# Minibinder variants against a Streptomyces EF-hand protein

Target, an EF-hand domain-containing protein from Streptomyces (possibly a single domain of it): MTGNRSRTRSKGDGAMEGESDACTEVRAAFGRFDTDDDWLLDMSEFGRALARLTGRDRSPQEVERLFLVADVDGDGLISLPEFEDCVTQARCSRSG

Starting design, an 83-residue helical minibinder: SMVFILLRMLRKAKSKEEKLRLLKEIRNYIMNEPRDDLTMLIRALSNLIEIYMREKEPEVRRKIMKNIILTRKLIYWVIRRMQ

Backbone model:
């Protein structure tokens, strides 16, 4: 009955879903480090979520710089939309 | 809207556990309802601030503040999309 793990359920079901797959990956990374299920990440969690998505460790100073830009209201926490925007900018930037 | 039903229930809740459960439901509702209803978000924020000001339990206060922060960030995000 339950023996097949060759998963075929992708969200979206499109022929090419690069953005859909990227959005799912970003939400998954966010959720992985959102330890309280509050939909908010602190700086440490943010840096680890970014490392998970980009496969690249960043210096603490680089993480802090990105965090401060992403945390627009300066309360020390990053929401899912803020994280998504940050990742989108990092992926589109040549210097990122 | 359902968020205001949940907020009314939160005002009436007596136990810490019920309050924490309701706060989680409010966060999940706000995050999972795909809408740009700025009026709803502003009213929800006002309600959360009033509830925060009267709450004395430290753990509950921290979670209300998380809801406040989340709601404020969503308001900003919606405003940015409108320009």

The target site comprised two acidic loop stretches, D36 to L40 and D71 to S79, and the helical residues R27, L80, P81, E82 and D85. All structures and binding effects here were computed, not measured.

Each variant was made from the incumbent, the best design up to then, and compared with it. Replacement positions always refer to the binder. The starting design had no reliable pose on the target.

## 1. Positions 28 and 77

The replacements were N to F at position 28 (helix 2) and W to Y at position 77 (helix 4), neither with known contacts. As modelled, they were a loss for binding. No pose emerged to explain why.

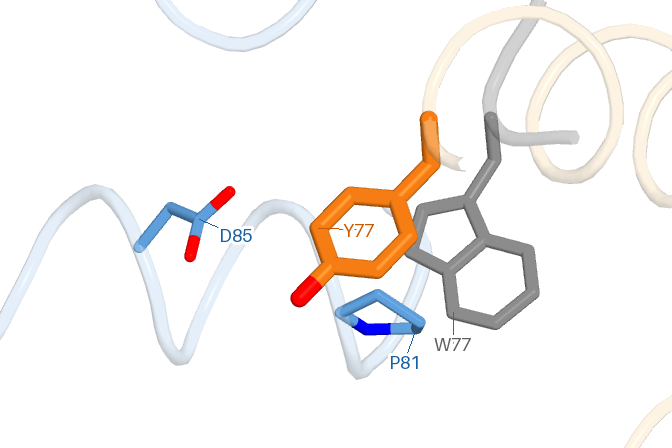
W to Y at position 77 near target P81 and D85, with the old side chain gray, the new one orange and target residues blue. Only one of the repeated predictions is pictured each time, with dashes for its possible hydrogen bonds; the text follows the consensus of the predictions, so the two can differ.

## 2. Positions 63, 69, 70 and 72

Helix 4 received K to P at position 63, I to Y at 69, L to F at 70 and R to N at 72. The computed verdict was detrimental. The binder remained unplaced, and proline may have disturbed the helix.

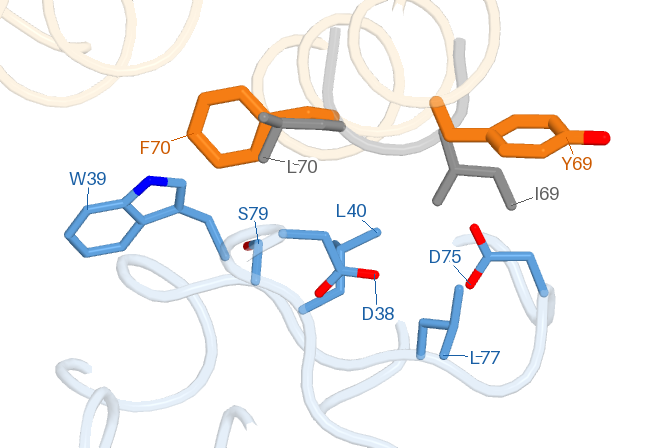
I to Y at 69 and L to F at 70, near target W39, L40 and L77.

## 3. Positions 24, 66, 77 and 80

This variant combined K to H at positions 24 and 66, W to R at 77 and R to Y at 80. So edited, the binder was predicted to bind less strongly, again without a settled pose. Lower net positive charge may have suited the acidic site poorly.

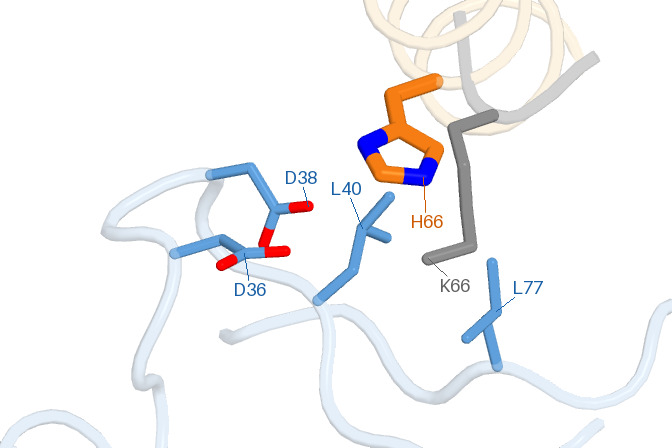
K to H at 66, near target D36, D38, L40 and L77.

## 4. Positions 27 and 63

The replacements were R to G at position 27 (helix 2) and K to R at 63. In the model, they left the binder better at binding, and this variant became the incumbent.

A pose now appeared. Binder R63 hydrogen-bonded to the backbone of target D36 and D37 and lay against D38, while G27 grazed target W39. Arginine can donate hydrogen bonds over a wider span than lysine, and glycine may have made room for the tryptophan. Neither was tested alone.

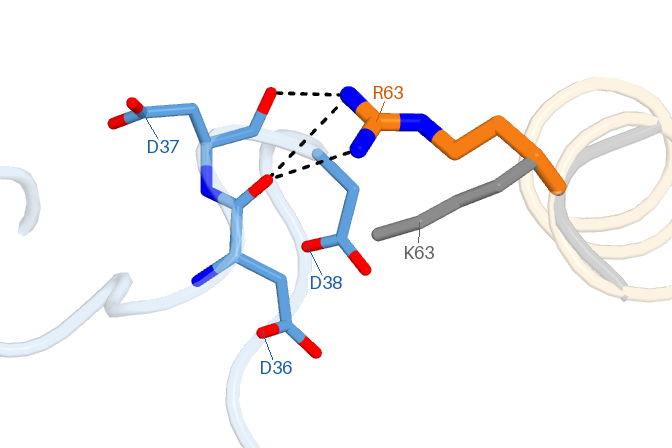
K to R at 63 near target D36, D37 and D38, with the designs superposed.

## 5. Positions 27 and 28

Next came G to R at position 27 and N to D at 28. The glycine had brushed target W39, and the asparagine had hydrogen-bonded to it. The predicted hold on the target became far looser, and the pose vanished. Arginine may have crowded W39, or aspartate may have been repelled by the acidic loop.

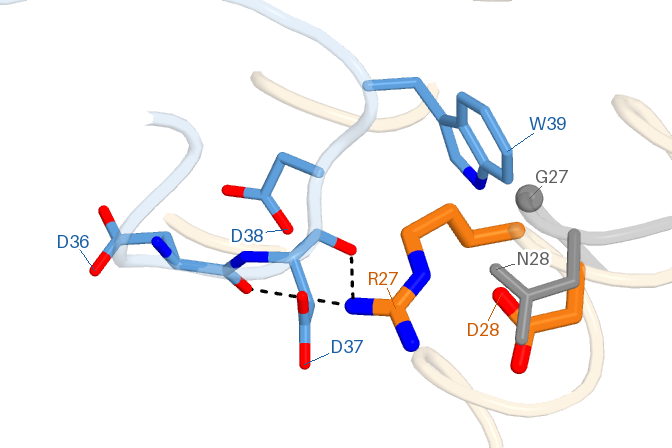
G to R at 27 and N to D at 28, near target D36 to W39.

## 6. Positions 28 and 76

N to F at position 28 accompanied Y to R at 76. The asparagine had hydrogen-bonded to target W39, and the tyrosine had rested on target D73. Predicted binding remained comparable, so the incumbent stayed. F28 packed against W39 and R76 formed a salt bridge with D73, apparently exchanging contacts of similar total worth.

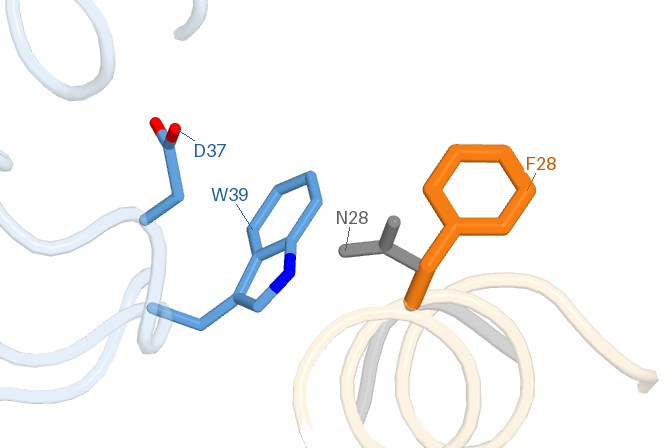
N to F at 28, near target D37 and W39.

## 7. Positions 29, 32, 63 and 74

The replacements were Y to L at position 29, N to H at 32, R to K at 63 and L to F at 74. Y29 had no lasting contact, N32 skimmed target R27 and W39, R63 held the D36–D38 loop, and L74 sat on target P81. As modelled, this was a large loss for binding. The pose disappeared, consistent with lysine being a poor substitute at 63, though the other changes could also have been responsible.

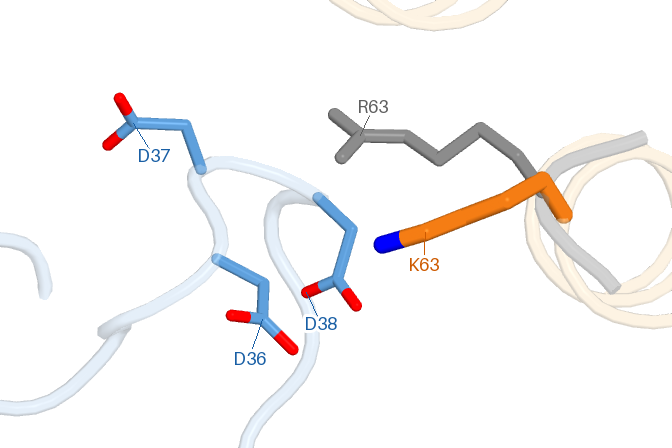
R to K at 63, near target D36, D37 and D38.

## 8. Positions 25 and 63

E to D at position 25, which had no stable contact, was paired with R to F at 63, the residue holding the target's loop backbone. The computed verdict was strongly detrimental. No reliable pose remained, probably because a phenyl ring cannot donate those hydrogen bonds.

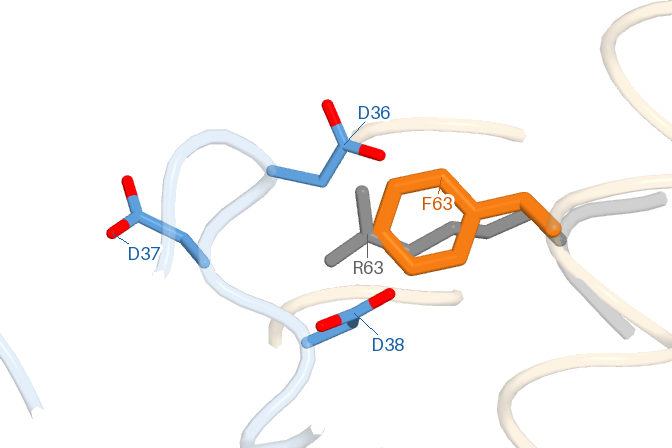
R to F at 63, near target D36, D37 and D38.

## 9. Positions 28, 77 and 78

This variant carried N to F at position 28, W to Y at 77 and V to I at 78. N28 had hydrogen-bonded to target W39, W77 had packed on target P81 and hydrogen-bonded to D85, and V78 had no steady partner. The edited binder was predicted to bind more strongly and became the incumbent.

F28 packed against W39, Y77 kept the P81 contact without the hydrogen bond, and I78 stayed off the target. Aromatic packing plausibly helped. The first two replacements had fared poorly in variant 1, so their value may have depended on an established pose or on I78.

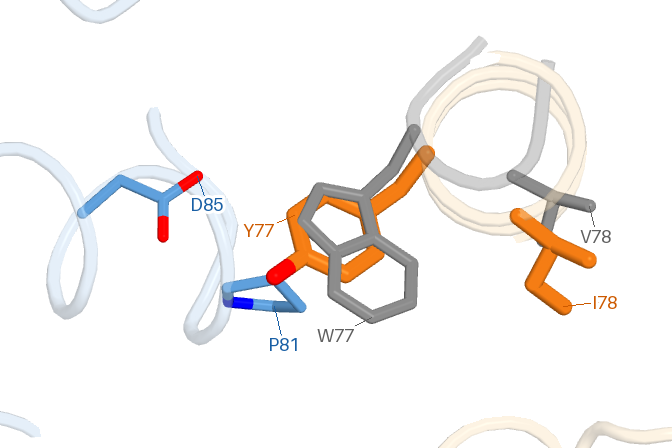
W to Y at 77 and V to I at 78, near target P81 and D85.

## 10. Positions 28 and 80

The replacements were F to M at position 28, which lay against target W39, and R to K at 80, which lightly touched target V72. In the model, they left the binder worse at binding. M28 only grazed W39, K80 had no persistent contact, and binder M31 lost target P81. Flexible methionine probably covered the indole less well than a flat ring.

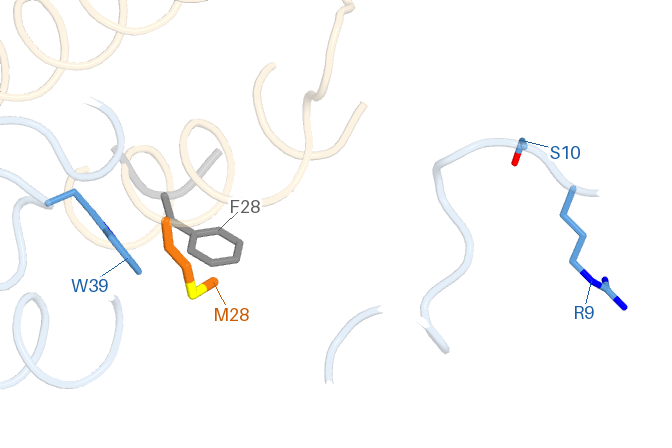
F to M at 28, near target R9, S10 and W39.

## 11. Positions 59 and 76

E to R at position 59, without a steady contact, joined Y to S at 76, which had rested on target D73. The predicted hold became tighter, making this the incumbent. S76 scarcely reached D73, but binder R80 gained a salt bridge to it, perhaps because the smaller neighbour left room. R59 stayed off the target, though its charge may have helped at a distance.

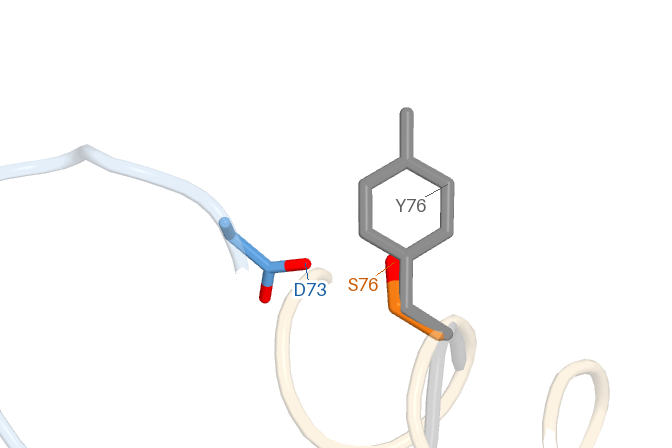
Y to S at 76, near target D73.

## 12. Positions 46, 54, 55 and 71

The replacements were S to K at position 46 and R to K at 54 (helix 3), E to V at 55 (a loop), and T to V at 71 (helix 4). None had a steady target contact. Predicted binding improved, and all four were carried forward. They remained outside the interface, while binder S76 gained a hydrogen bond to target D73. Added net positive charge might have contributed, but direct contacts did not explain the gain.

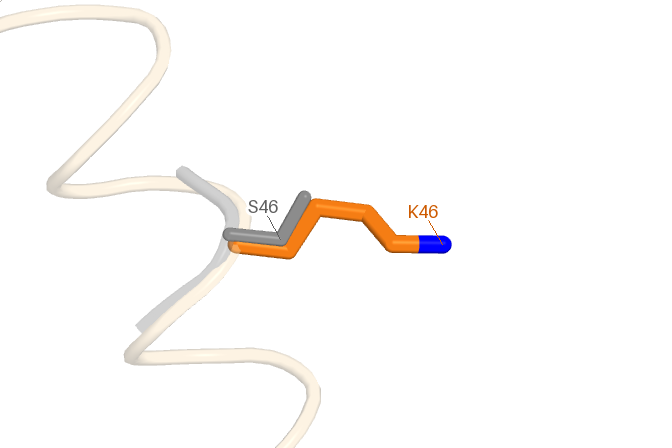
S to K at 46, with no target residue close enough to draw.

## 13. Positions 39 and 76

T to E at position 39 (helix 3, off the interface) came with S to R at 76, which had hydrogen-bonded to target D73. As modelled, the pair was a large loss for binding. R76 merely brushed target V72 and D73, binder K73 lost its packing on D75, and Y77 lost the contacts it had by then made with D85. Arginine had been tolerated here in variant 6, so the changed surroundings or the added glutamate may have mattered.

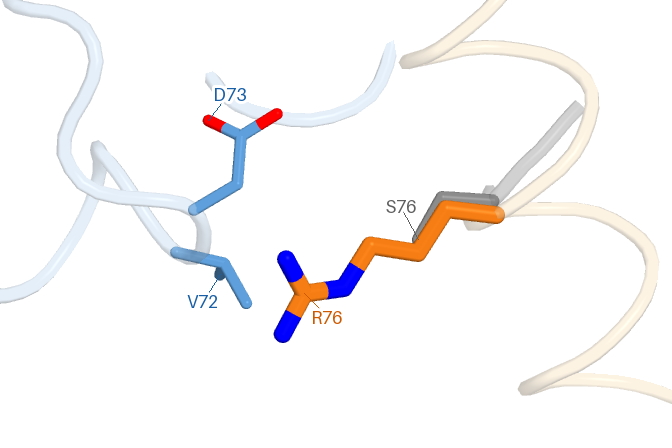
S to R at 76, near target V72 and D73.

## 14. Positions 24, 28, 73 and 76

The replacements were K to R at position 24, F to A at 28, K to R at 73 and S to D at 76. K24 had paired with target D37, F28 with W39 and S76 with D73. Binder K73 had formed salt bridges with target D71, D75 and E82 and a hydrogen bond to the L77 backbone.

The computed verdict was strongly detrimental, and the pose was lost. Alanine removed a ring, arginine may have misfitted the lysine's pocket, and aspartate put like charges together, but these effects were not separated.

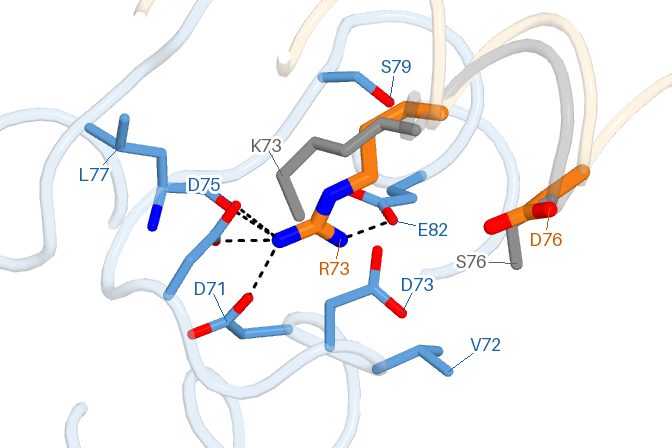
K to R at 73 and S to D at 76, near target D71, D73, D75 and E82.

## 15. Positions 31 and 74

M to F at position 31 accompanied L to F at 74. The methionine had packed on target W39 and L80, the leucine on P81. The edited binder was predicted to bind far less strongly and had no dependable pose. One or both rigid rings may have overfilled this nonpolar patch.

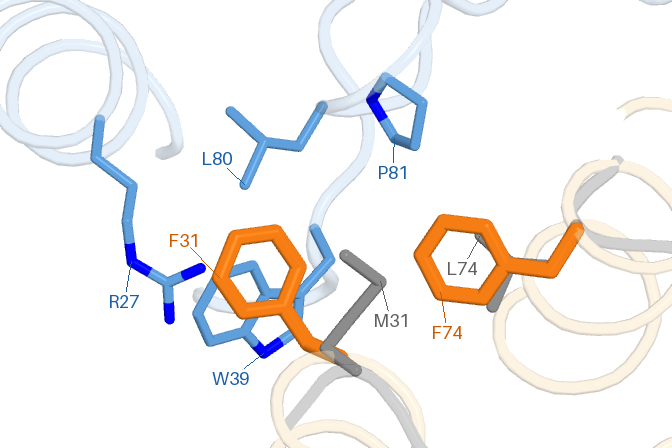
M to F at 31 and L to F at 74 near target W39, L80 and P81, with the designs superposed.

## 16. Positions 28 and 63

The replacements were F to E at position 28, beside target W39, and R to Y at 63, on the D36–D38 loop. In the model, they left the binder much worse at binding. Y63 kept the backbone hydrogen bonds and binder K66 gained a salt bridge to target D36, but E28 hardly met W39 and S76 lost its bond to D73. Weaker packing and a more negative surface were likely causes.

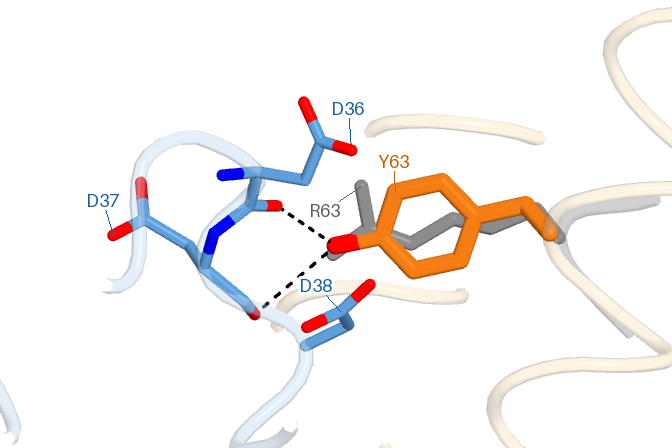
R to Y at 63, near target D36, D37 and D38.

## 17. Positions 10, 11 and 20

This variant combined L to A at position 10 and R to K at 11 (helix 1) with L to I at 20 (helix 2), all lacking stable target contacts. The predicted hold became far looser. The new residues also stayed clear, yet binder K24 lost target D37 and F28 lost W39. Altered internal packing may have shifted helix 2.

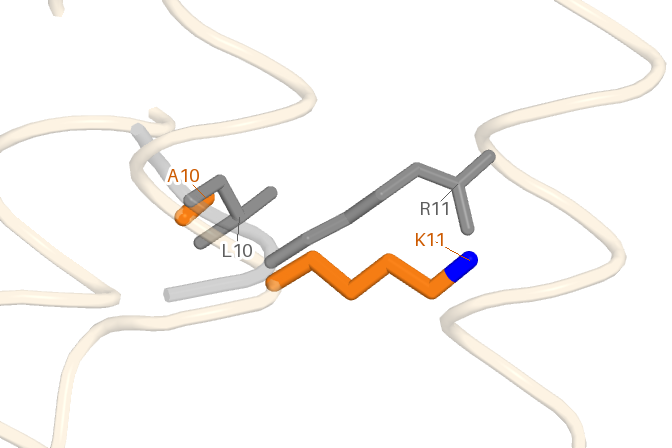
L to A at 10 and R to K at 11, with no target residue within drawing range.

## 18. Positions 24, 28, 63 and 77

The replacements were K to Y at position 24, F to Y at 28, R to I at 63 and Y to F at 77. The old residues had engaged target D37, W39, the D36–D38 loop, and P81 with D85, respectively. Predicted binding deteriorated sharply, leaving no settled pose. Losing the polar groups at 24, 63 and 77 together probably removed too much anchoring.

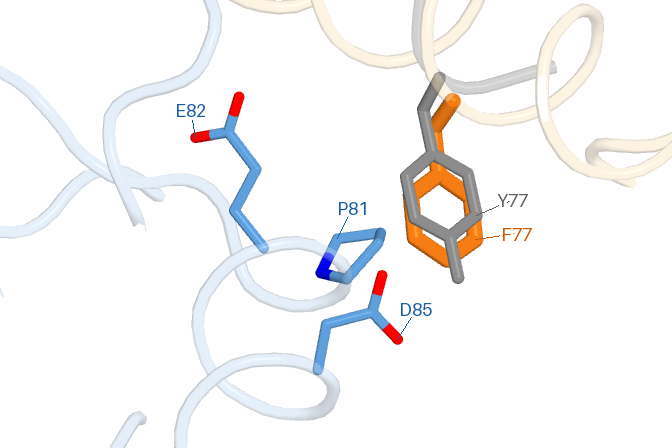
Y to F at 77, near target P81, E82 and D85.

## 19. Positions 28 and 80

F to Y at position 28, against target W39, was paired with R to Y at 80, which had packed on target V72 and formed a salt bridge with D73. As modelled, this was a large loss for binding. Y28 still met W39, but Y80 made no lasting contact. Binder S76 lost its bond to D73, and K73 traded packing on target E82 for I78. Releasing D73 seemed the likelier cause.

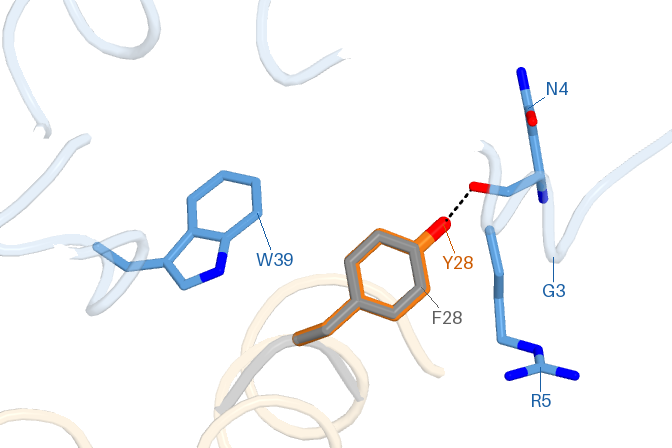
F to Y at 28 near target G3, N4, R5 and W39, with the designs superposed.

## The best design and what the target wanted

Variant 12 was best overall, with a confidently modelled interface and far better predicted binding than the start. It accumulated the replacements of variants 4, 9, 11 and 12.

Final sequence: SMVFILLRMLRKAKSKEEKLRLLKEIGFYIMNEPRDDLTMLIRALKNLIEIYMKVKEPRVRRRIMKNIILVRKLISYIIRRMQ

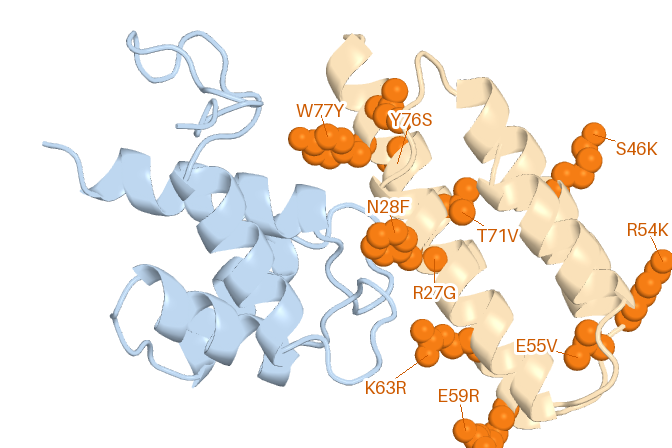
The final complex, with the target pale blue, the binder pale orange and side chains differing from the start as orange spheres.

The predictions favored positive side chains from helices 2 and 4 facing the acidic loops. Binder K24 paired with target D37, K66 with D38, K73 with D71, D75 and E82, and R80 with D73, while R63 bound the loop backbone. Small, polar S76 hydrogen-bonded to target D73, and N32 to target R27.

They also favored closely fitted nonpolar contacts: binder F28, M31 and L70 on target W39, I69 on L40 and L77, and L74 and Y77 on P81, with Y77 also bonding to D85. Glycine at 27 probably left room for W39.

The predictions argued against acids at 28 or 76, phenylalanine at 31 or 74, replacing R63 or R80, and trimming or reshaping the leucines at 10 and 20. Because every variant combined replacements, these position-specific preferences remained inferences.